Side-chain replacements in a minibinder against heme oxygenase

The target is heme oxygenase from Flavobacteriaceae.

Target sequence: MLNSLRDSTKKLHEELEKENLAGQIISHEISLDDYKLLLLQNYIAYKITEAEISKFIPSYQSDKTDKLAKDLAALGVDNSISKEFEEKFRLNSYEEALGAAYVVLGSALGGVYISKELPNCPALNGVPQPHFFNGDRDGVKSWNKFVKELKAEDFTETQINEASKKAMDTFEFFGLVFKETSLIPNCKIS

Starting binder sequence: MRKLTEEERKEGYKKLEKKLREIFREAVSVEDGEFTEEDVENAVEHFIEMTGEYFRNIALHQVLSR

The two are predicted to dock like this:
């Protein structure tokens, strides 16, 4: 299961990085406006994908949407555009939810690294202590729990293919969110 | 961003792996007994294997620039 999820999504993950403003946090070059946009993009992506995952994985718990909403409110960023994306992502099975969870929980692991670079971004010196990029252990804990649960279950080839296809769809949905919010002038937050 | 030499890439990976271990160990509070050193190494390995060349090159330049 895990190897197929990784191998099937590797190219889409690479392409998404080029549209992901978090790279500018790693380089310490991010502007305040781009940081606001990054938070909005993550809010839309996590809100919609996590709501779908929770329908099929009862043990799935996340406070990322709430943390992002608090950070957006603190920066004066309206988050209502998320409603325009609600119909653009759906899960139809447990196996599809595993594929989506791989993407969502794997991206949270990257968020731990990003949170450690955030204090080195000079354009963000006046920003209140972030709730989302706060370096908490939940990202690593959730990822390790997910991996252990995948390794403990036996999957058919059909289940693995279904999960892998939806993992690719989830990366494409993140890409859609990033592209669409960057092109709409009303989504530029200043 | 300039192209890194093979020697710079080797040194960059050593520094990046050390930094990732420190970050993930702190995040999971290994001393609290909730996670093992194996869990930390698994997180480092996954980060490096799953991160694409674009983000990885940015990270390598950062750890080498100090």
């Amino acid at each position: 299961m895990l190897n197929s999820l990784r191998d099937s999504t590797k190219k889409l993950h690479e392409e998404l990085e080029k549209e992901n403003l978090a790279g500018q946090i790693i380089s310490h070059e991010i502007s305040l406006d781009d940081y606001k946009l990054l938070l909005l993009q993550n809010y839309i992506a996590y809100k919609i994908t996590e709501a779908e995952i929770s329908k099929f994985i009862p043990s799935y718990q996340s406070d990322k949407t709430d943390k992002l909403a608090k950070d957006l409110a603190a920066l004066g960023v309206d988050n209502s555009i998320s409603k325009e994306f609600e119909e653009k992502f759906r899960l139809n099975s447990y196996e599809e939810a595993l594929g989506a969870a791989y993407v969502v929980l794997g991206s949270a692991l990257g968020g731990v690294y990003i949170s450690k670079e955030l204090p080195n971004c000079p354009a963000l010196n006046g920003v209140p202590q972030p709730h989302f990029f706060n370096g908490d252990r939940d990202g690593v804990k959730s990822w390790n729990k997910f991996v252990k649960e995948l390794k403990a279950e036996d999957f058919t080839e059909t289940q693995i293919n279904e999960a892998s296809k939806k993992a690719m769809d989830t990366f494409e949905f993140f890409g859609l969110v990033f592209k669409e919010t960057s092109l709409i002038p009303n989504c530029k937050i200043s | 961003m300039r192209k890194l030499t093979e020697e710079e890439r080797k040194e960059g990976y050593k520094k990046l792996e050390k930094k990732l271990r420190e970050i993930f160990r702190e995040a999971v509070s290994v001393e609290d007994g909730e996670f093992t050193e194996e869990d930390v190494e698994n997180a480092v390995e996954h980060f490096i294997e799953m991160t694409g060349e674009y983000f990885r090159n940015i990270a390598l330049h950062q750890v080498l620039s100090r």

All structures and binding effects described here are computed predictions, and none has been measured.

1. Is F55N predicted to be a gain-of-affinity replacement? Result: No, predicted affinity falls below that of the starting design. In the binder's third helix, Phe55 lies against target Glu17, Asn20, Ala22, Gly23 and Ile26, with a backbone hydrogen bond to Glu17. Asn55 reaches only Glu17 and Ile26 and loses that bond, while neighbouring binder Tyr54 also loses contacts. A small polar amide probably cannot cover this patch as the ring does, and Phe55 stays.

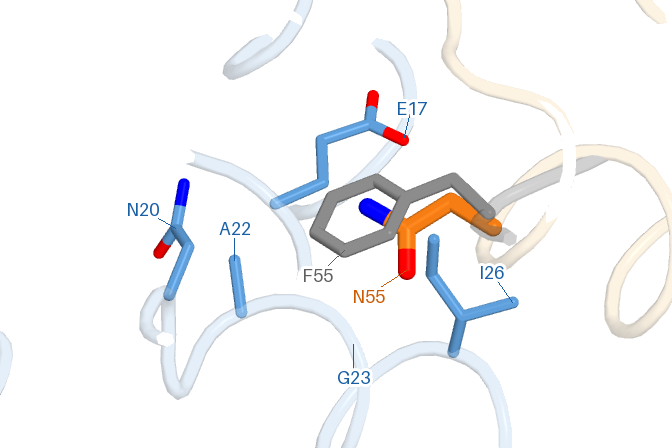
F55N beside target Glu17, Asn20, Ala22, Gly23 and Ile26, with the old side chain gray, the new one orange and target residues blue. Here and below, any dashes link polar atoms that lie close in one sampled model; the text goes by what most predictions agree on, which may be fewer bonds.

2. Does the I58V mutant lose or gain predicted affinity relative to the best design so far? Result: Neither. Binder Ile58 rests on target Gly23, Ile26 and Ser27. The shorter valine gives up Gly23 but keeps the others, which suggests that a smaller hydrophobic group is enough here. The replacement is not kept.

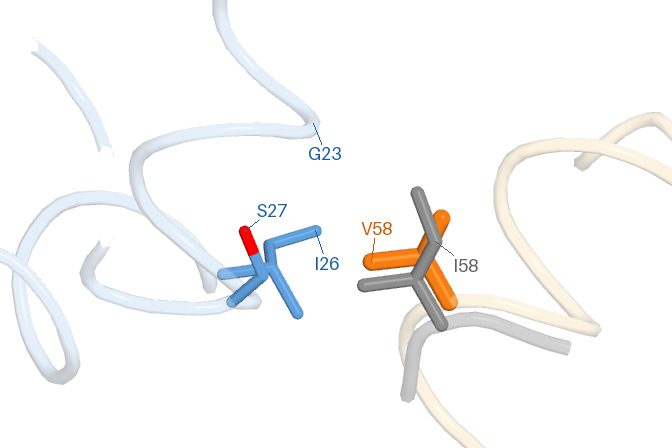
I58V with target Gly23, Ile26 and Ser27.

3. Could E53S+I58L give the binder a tighter hold on the target? Result: No, the predicted hold stays similar. Binder position 53 only grazes target Glu14 and Glu17, as either glutamate or serine. Binder Leu58 keeps target Gly23 and Ile26 but loses Ser27, in keeping with a position that tolerates different aliphatic shapes. Neither replacement is carried forward.

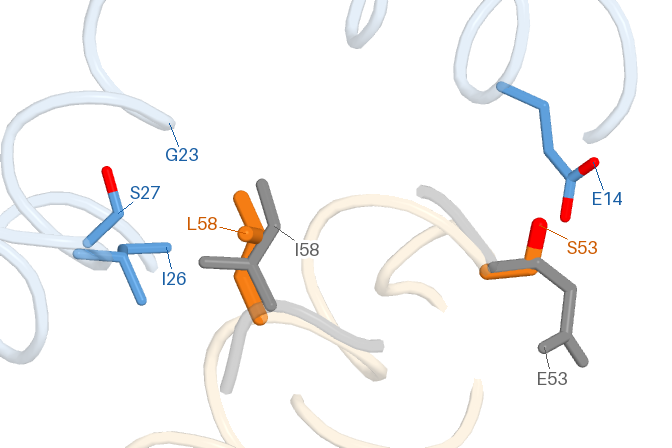
E53S+I58L with target Glu14, Gly23, Ile26 and Ser27.

4. With R66E, does the binder become less sticky toward the target? Result: No, it is predicted to become stickier. Arg66, the binder's last residue, has no lasting target contact. Glu66 sits near target Glu117, a pairing of like charges that would normally be unfavorable. Binder Ala59 gains contact with target Tyr113, but it also does so in mutants 2 and 3 without benefit, so the contacts do not explain the gain. R66E is carried forward.

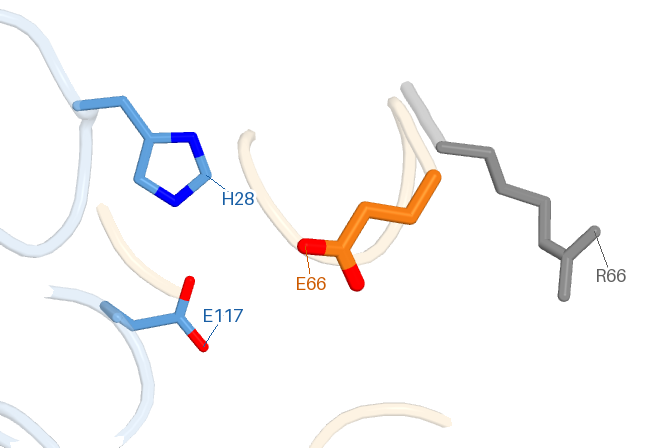
R66E with target His28 and Glu117.

5. Does Q62F hurt or help binding to the target? Result: It hurts predicted binding. Gln62, in the binder's third helix, touches target His28, and Phe62 touches Ser27 as well. The added contact does not account for the loss, though this site may suit an amide that can form hydrogen bonds better than a nonpolar ring. Gln62 stays.

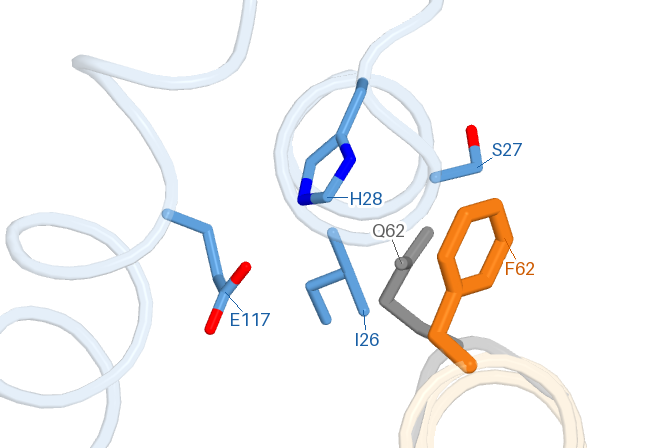
Q62F with target Ile26, Ser27, His28 and Glu117.

6. Is A43D a replacement that raises affinity? Result: Yes, predicted affinity improves. Ala43, in the binder's second helix, hardly reaches target Leu109 and Val140. Asp43 settles against Leu109 and forms hydrogen bonds to target Trp143 and Asn144. The larger side chain seems to fill space that alanine leaves empty, with donors nearby to satisfy its carboxylate. A43D joins R66E in the best design so far.

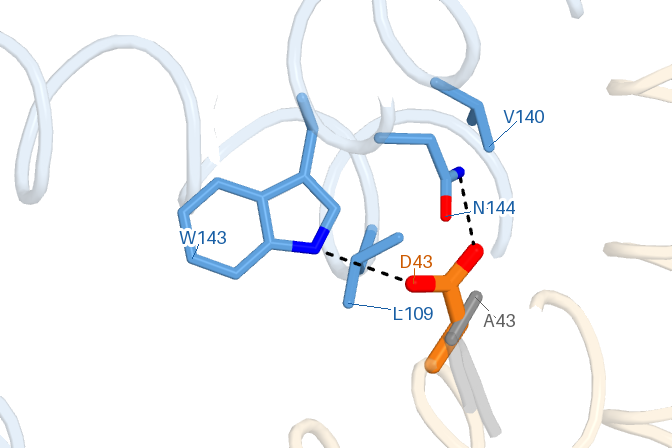
A43D with target Leu109, Val140, Trp143 and Asn144.

7. Could A27V tighten the binder's hold? Result: No, the modelled hold is much the same. In the binder's first helix, Ala27 meets target Val140, and Val27 also reaches target Val112 and Arg137. Meanwhile binder Ser29 loses its hydrogen bond to Arg137, so gains and losses may cancel. Ala27 stays.

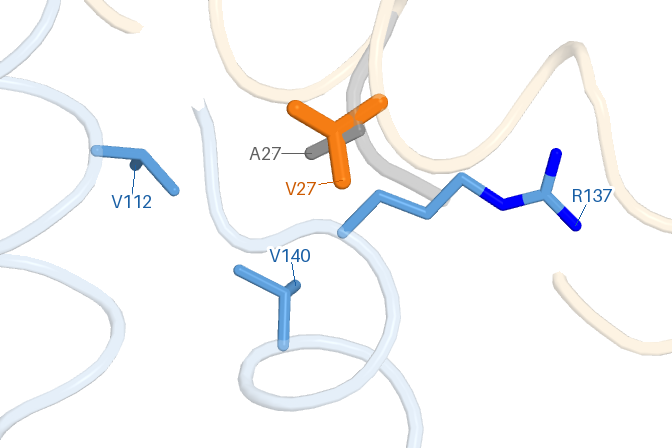
A27V with target Val112, Arg137 and Val140.

8. Does the D43W mutant gain or lose affinity against the best design so far? Result: Neither gain nor loss is predicted. Binder Trp43 lies against target Leu109, Val140 and Asn144, keeping a hydrogen bond to Asn144 but not to target Trp143. The salt bridge from binder Asp39 to target Lys148 also disappears. Broader nonpolar contact may make up for the lost polar interactions. Asp43 is retained.

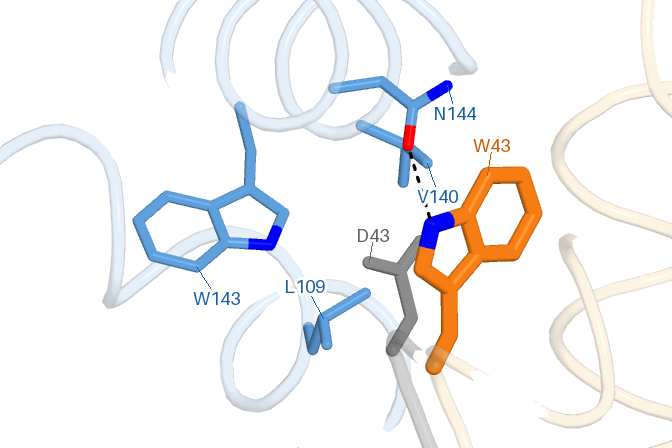
D43W with target Leu109, Val140, Trp143 and Asn144.

9. Does D43F make the binder less sticky toward the target? Result: No, it is predicted to be about equally sticky. Binder Phe43 contacts target Leu109, Val140 and Asn144 without any of aspartate's hydrogen bonds. Since aspartate, tryptophan and phenylalanine fare alike, occupying this space probably matters more than any particular bond. Asp43 again stays.

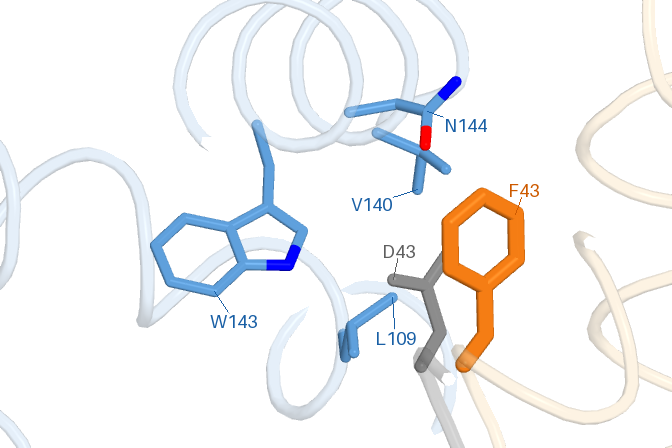
D43F with target Leu109, Val140, Trp143 and Asn144.

10. Does I23L help or hurt binding? Result: It helps predicted binding. In the binder's first helix, Ile23 and Leu23 both sit against target Val112, Tyr113 and Lys116. Elsewhere, binder Gln62 gains contact with target Glu117, while binder Glu26 and Ser29 lose polar links to target Lys116 and Arg137, respectively. These shifts offer no clear reason for the gain. I23L is carried forward.

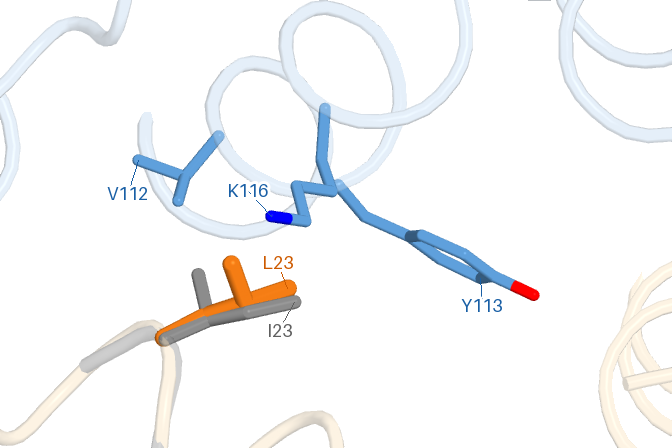
I23L with target Val112, Tyr113 and Lys116.

11. Is S29G+A59Y a gain-of-affinity pair? Result: Yes, computed affinity improves. In the binder's third helix, Ala59 touches only target Tyr113, whereas Tyr59 spans target Ile26 and Tyr113. In a binder loop, Ser29 now has no stable contact and Gly29 just brushes target Arg137, which gains a backbone hydrogen bond with binder Ala27. The ring may add buried surface and glycine may let the loop adjust, but their contributions cannot be separated. Both are carried forward.

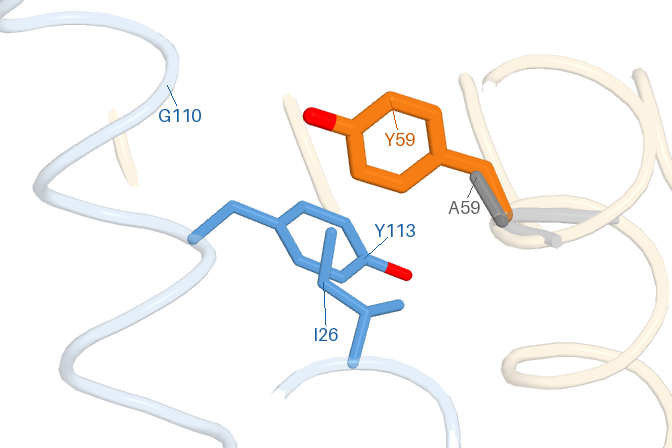
A59Y with target Ile26, Gly110 and Tyr113.

12. Does the L23I mutant lose or gain affinity relative to the best design so far? Result: Neither, according to the prediction. Restoring binder Ile23 preserves the contacts with target Val112, Tyr113 and Lys116. Leucine's advantage in mutant 10 may therefore depend on the surrounding design, and it should not be taken as a general rule. Leu23 stays.

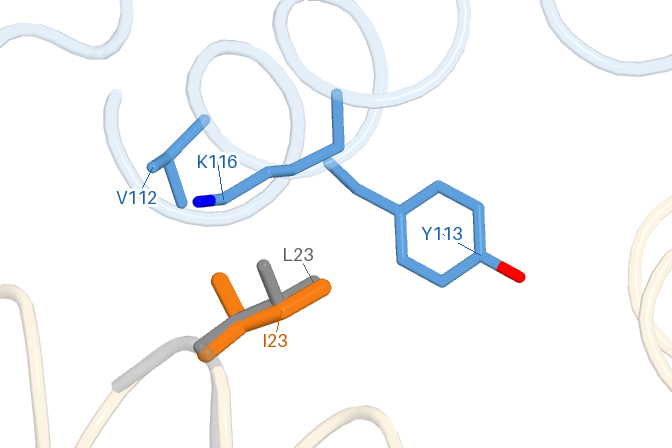
L23I with target Val112, Tyr113 and Lys116.

13. Could M50D give the binder a firmer grip? Result: No, the predicted grip stays similar. Met50, at the end of the binder's second helix, lies along target Arg6, Lys10 and His13. Asp50 keeps only His13, retaining the backbone hydrogen bond to it and adding another hydrogen bond. That polar interaction may offset the shorter reach. Met50 stays.

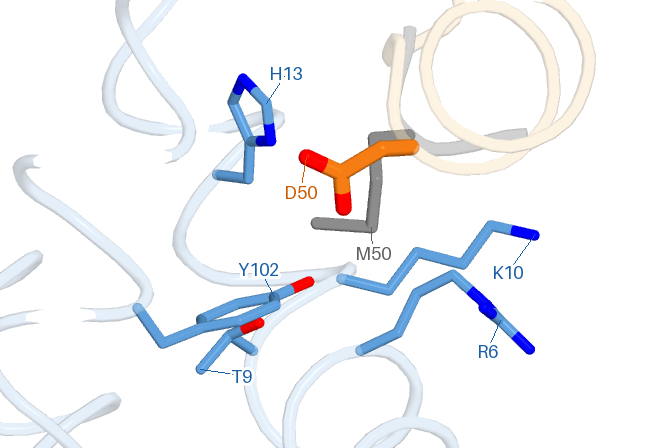
M50D with target Arg6, Thr9, Lys10, His13 and Tyr102.

14. With T51K, does the binder become less sticky? Result: No, its modelled stickiness is about equal. Thr51, in the loop between the binder's second and third helices, skims target Glu17. Lys51 also approaches target His13 and Glu14 but forms no salt bridge, so its charge appears to add little. The replacement is not kept.

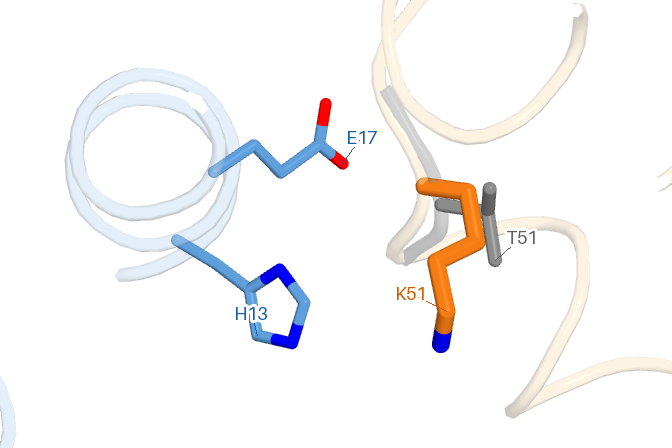
T51K with target His13 and Glu17.

15. Does L20I hurt or help binding to the target? Result: Neither effect is predicted. In the binder's first helix, Leu20 and Ile20 both lean on target Tyr113. The side chains are equal in size and both hydrophobic, and the ring seems to accept either branching pattern. Leu20 stays.

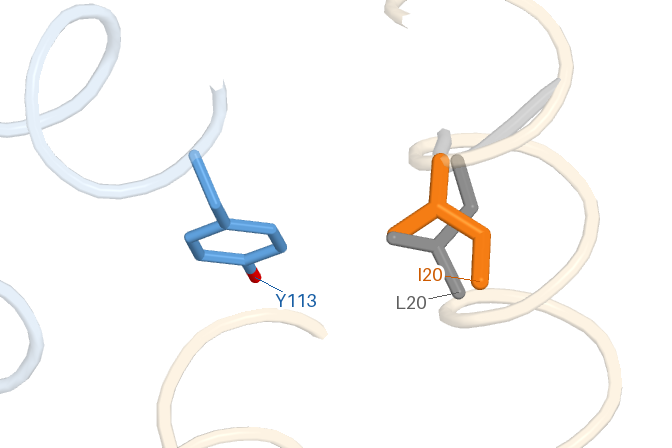
L20I with target Tyr113.

16. Is E49R a gain-of-affinity replacement? Result: No, predicted affinity is essentially unchanged. Glu49, in the binder's second helix, forms a salt bridge with target Arg6 but sits near the like charge of target Asp7. Arg49 reverses this, pairing with Asp7 while lying close to Arg6, so either charge probably meets both attraction and repulsion. New hydrogen bonds to target Asn3 and Lys10 bring no net benefit, and Glu49 stays.

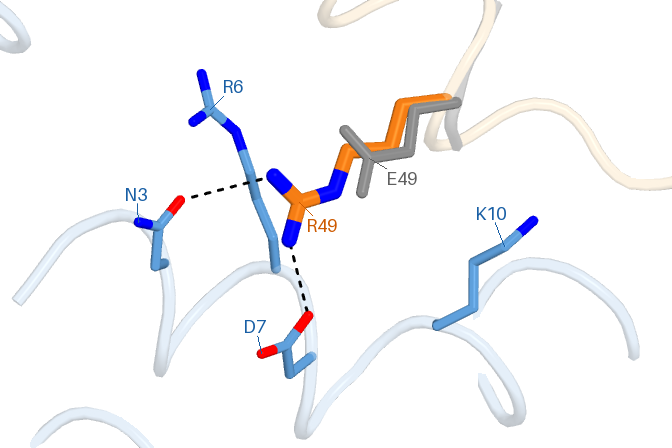
E49R with target Asn3, Arg6, Asp7 and Lys10.

17. Does the E49D mutant gain or lose affinity compared with the best design so far? Result: Neither gain nor loss is computed. The shorter binder Asp49 gives up the salt bridge to target Arg6, escapes the like charge of target Asp7 and makes a backbone hydrogen bond with target Lys10. The salt bridge thus appears dispensable. The replacement is not kept.

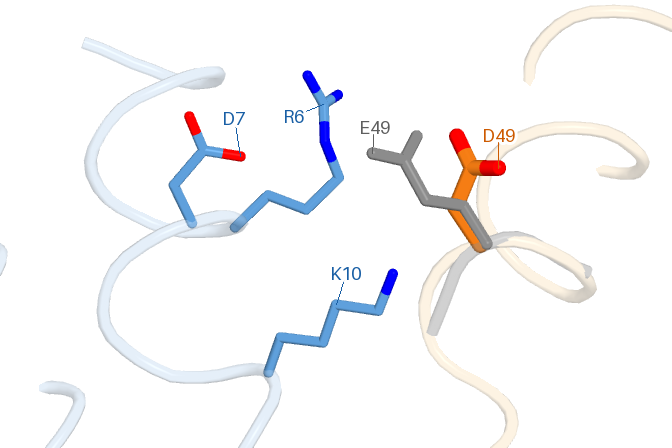
E49D with target Arg6, Asp7 and Lys10.

The best design overall is mutant 11, which carries I23L+S29G+A43D+A59Y+R66E. It is predicted to bind far better than the starting design, and its interface is modelled with confidence.

Final binder sequence: MRKLTEEERKEGYKKLEKKLRELFREAVGVEDGEFTEEDVENDVEHFIEMTGEYFRNIYLHQVLSE

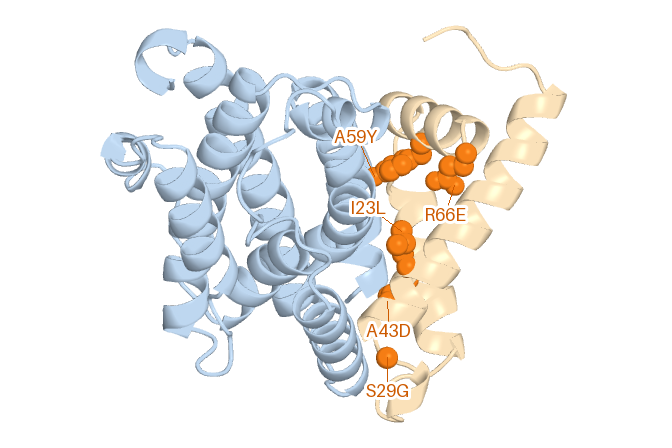
The whole final complex, with the target pale blue, the binder pale orange and the side chains that differ from the start as orange spheres.

The predictions favor a binder that covers target Ile26, Leu109, Val112 and Tyr113 with hydrophobic side chains. On the binder's third helix, that means an aromatic Phe55 and an aliphatic residue at 58. Tyr59, which bridges target Ile26 and Tyr113, is favored together with Gly29. On the first helix, leucine or isoleucine serves at 20 and 23, with leucine at 23 ahead in one setting. On the second, position 43 does best with more than alanine: aspartate hydrogen-bonds to target Trp143 and Asn144, and tryptophan or phenylalanine does about as well.

The predictions also favor binder Gln62, which hydrogen-bonds to target Tyr113 and Glu117 in the final design, and Glu66, for unclear reasons. Binder positions 27, 49, 50, 51 and 53 tolerate the replacements tried without predicted gain, so an extra contact or a new charge is no guarantee of improvement. The choices to avoid are a small polar residue such as asparagine at 55 and a phenylalanine ring at 62.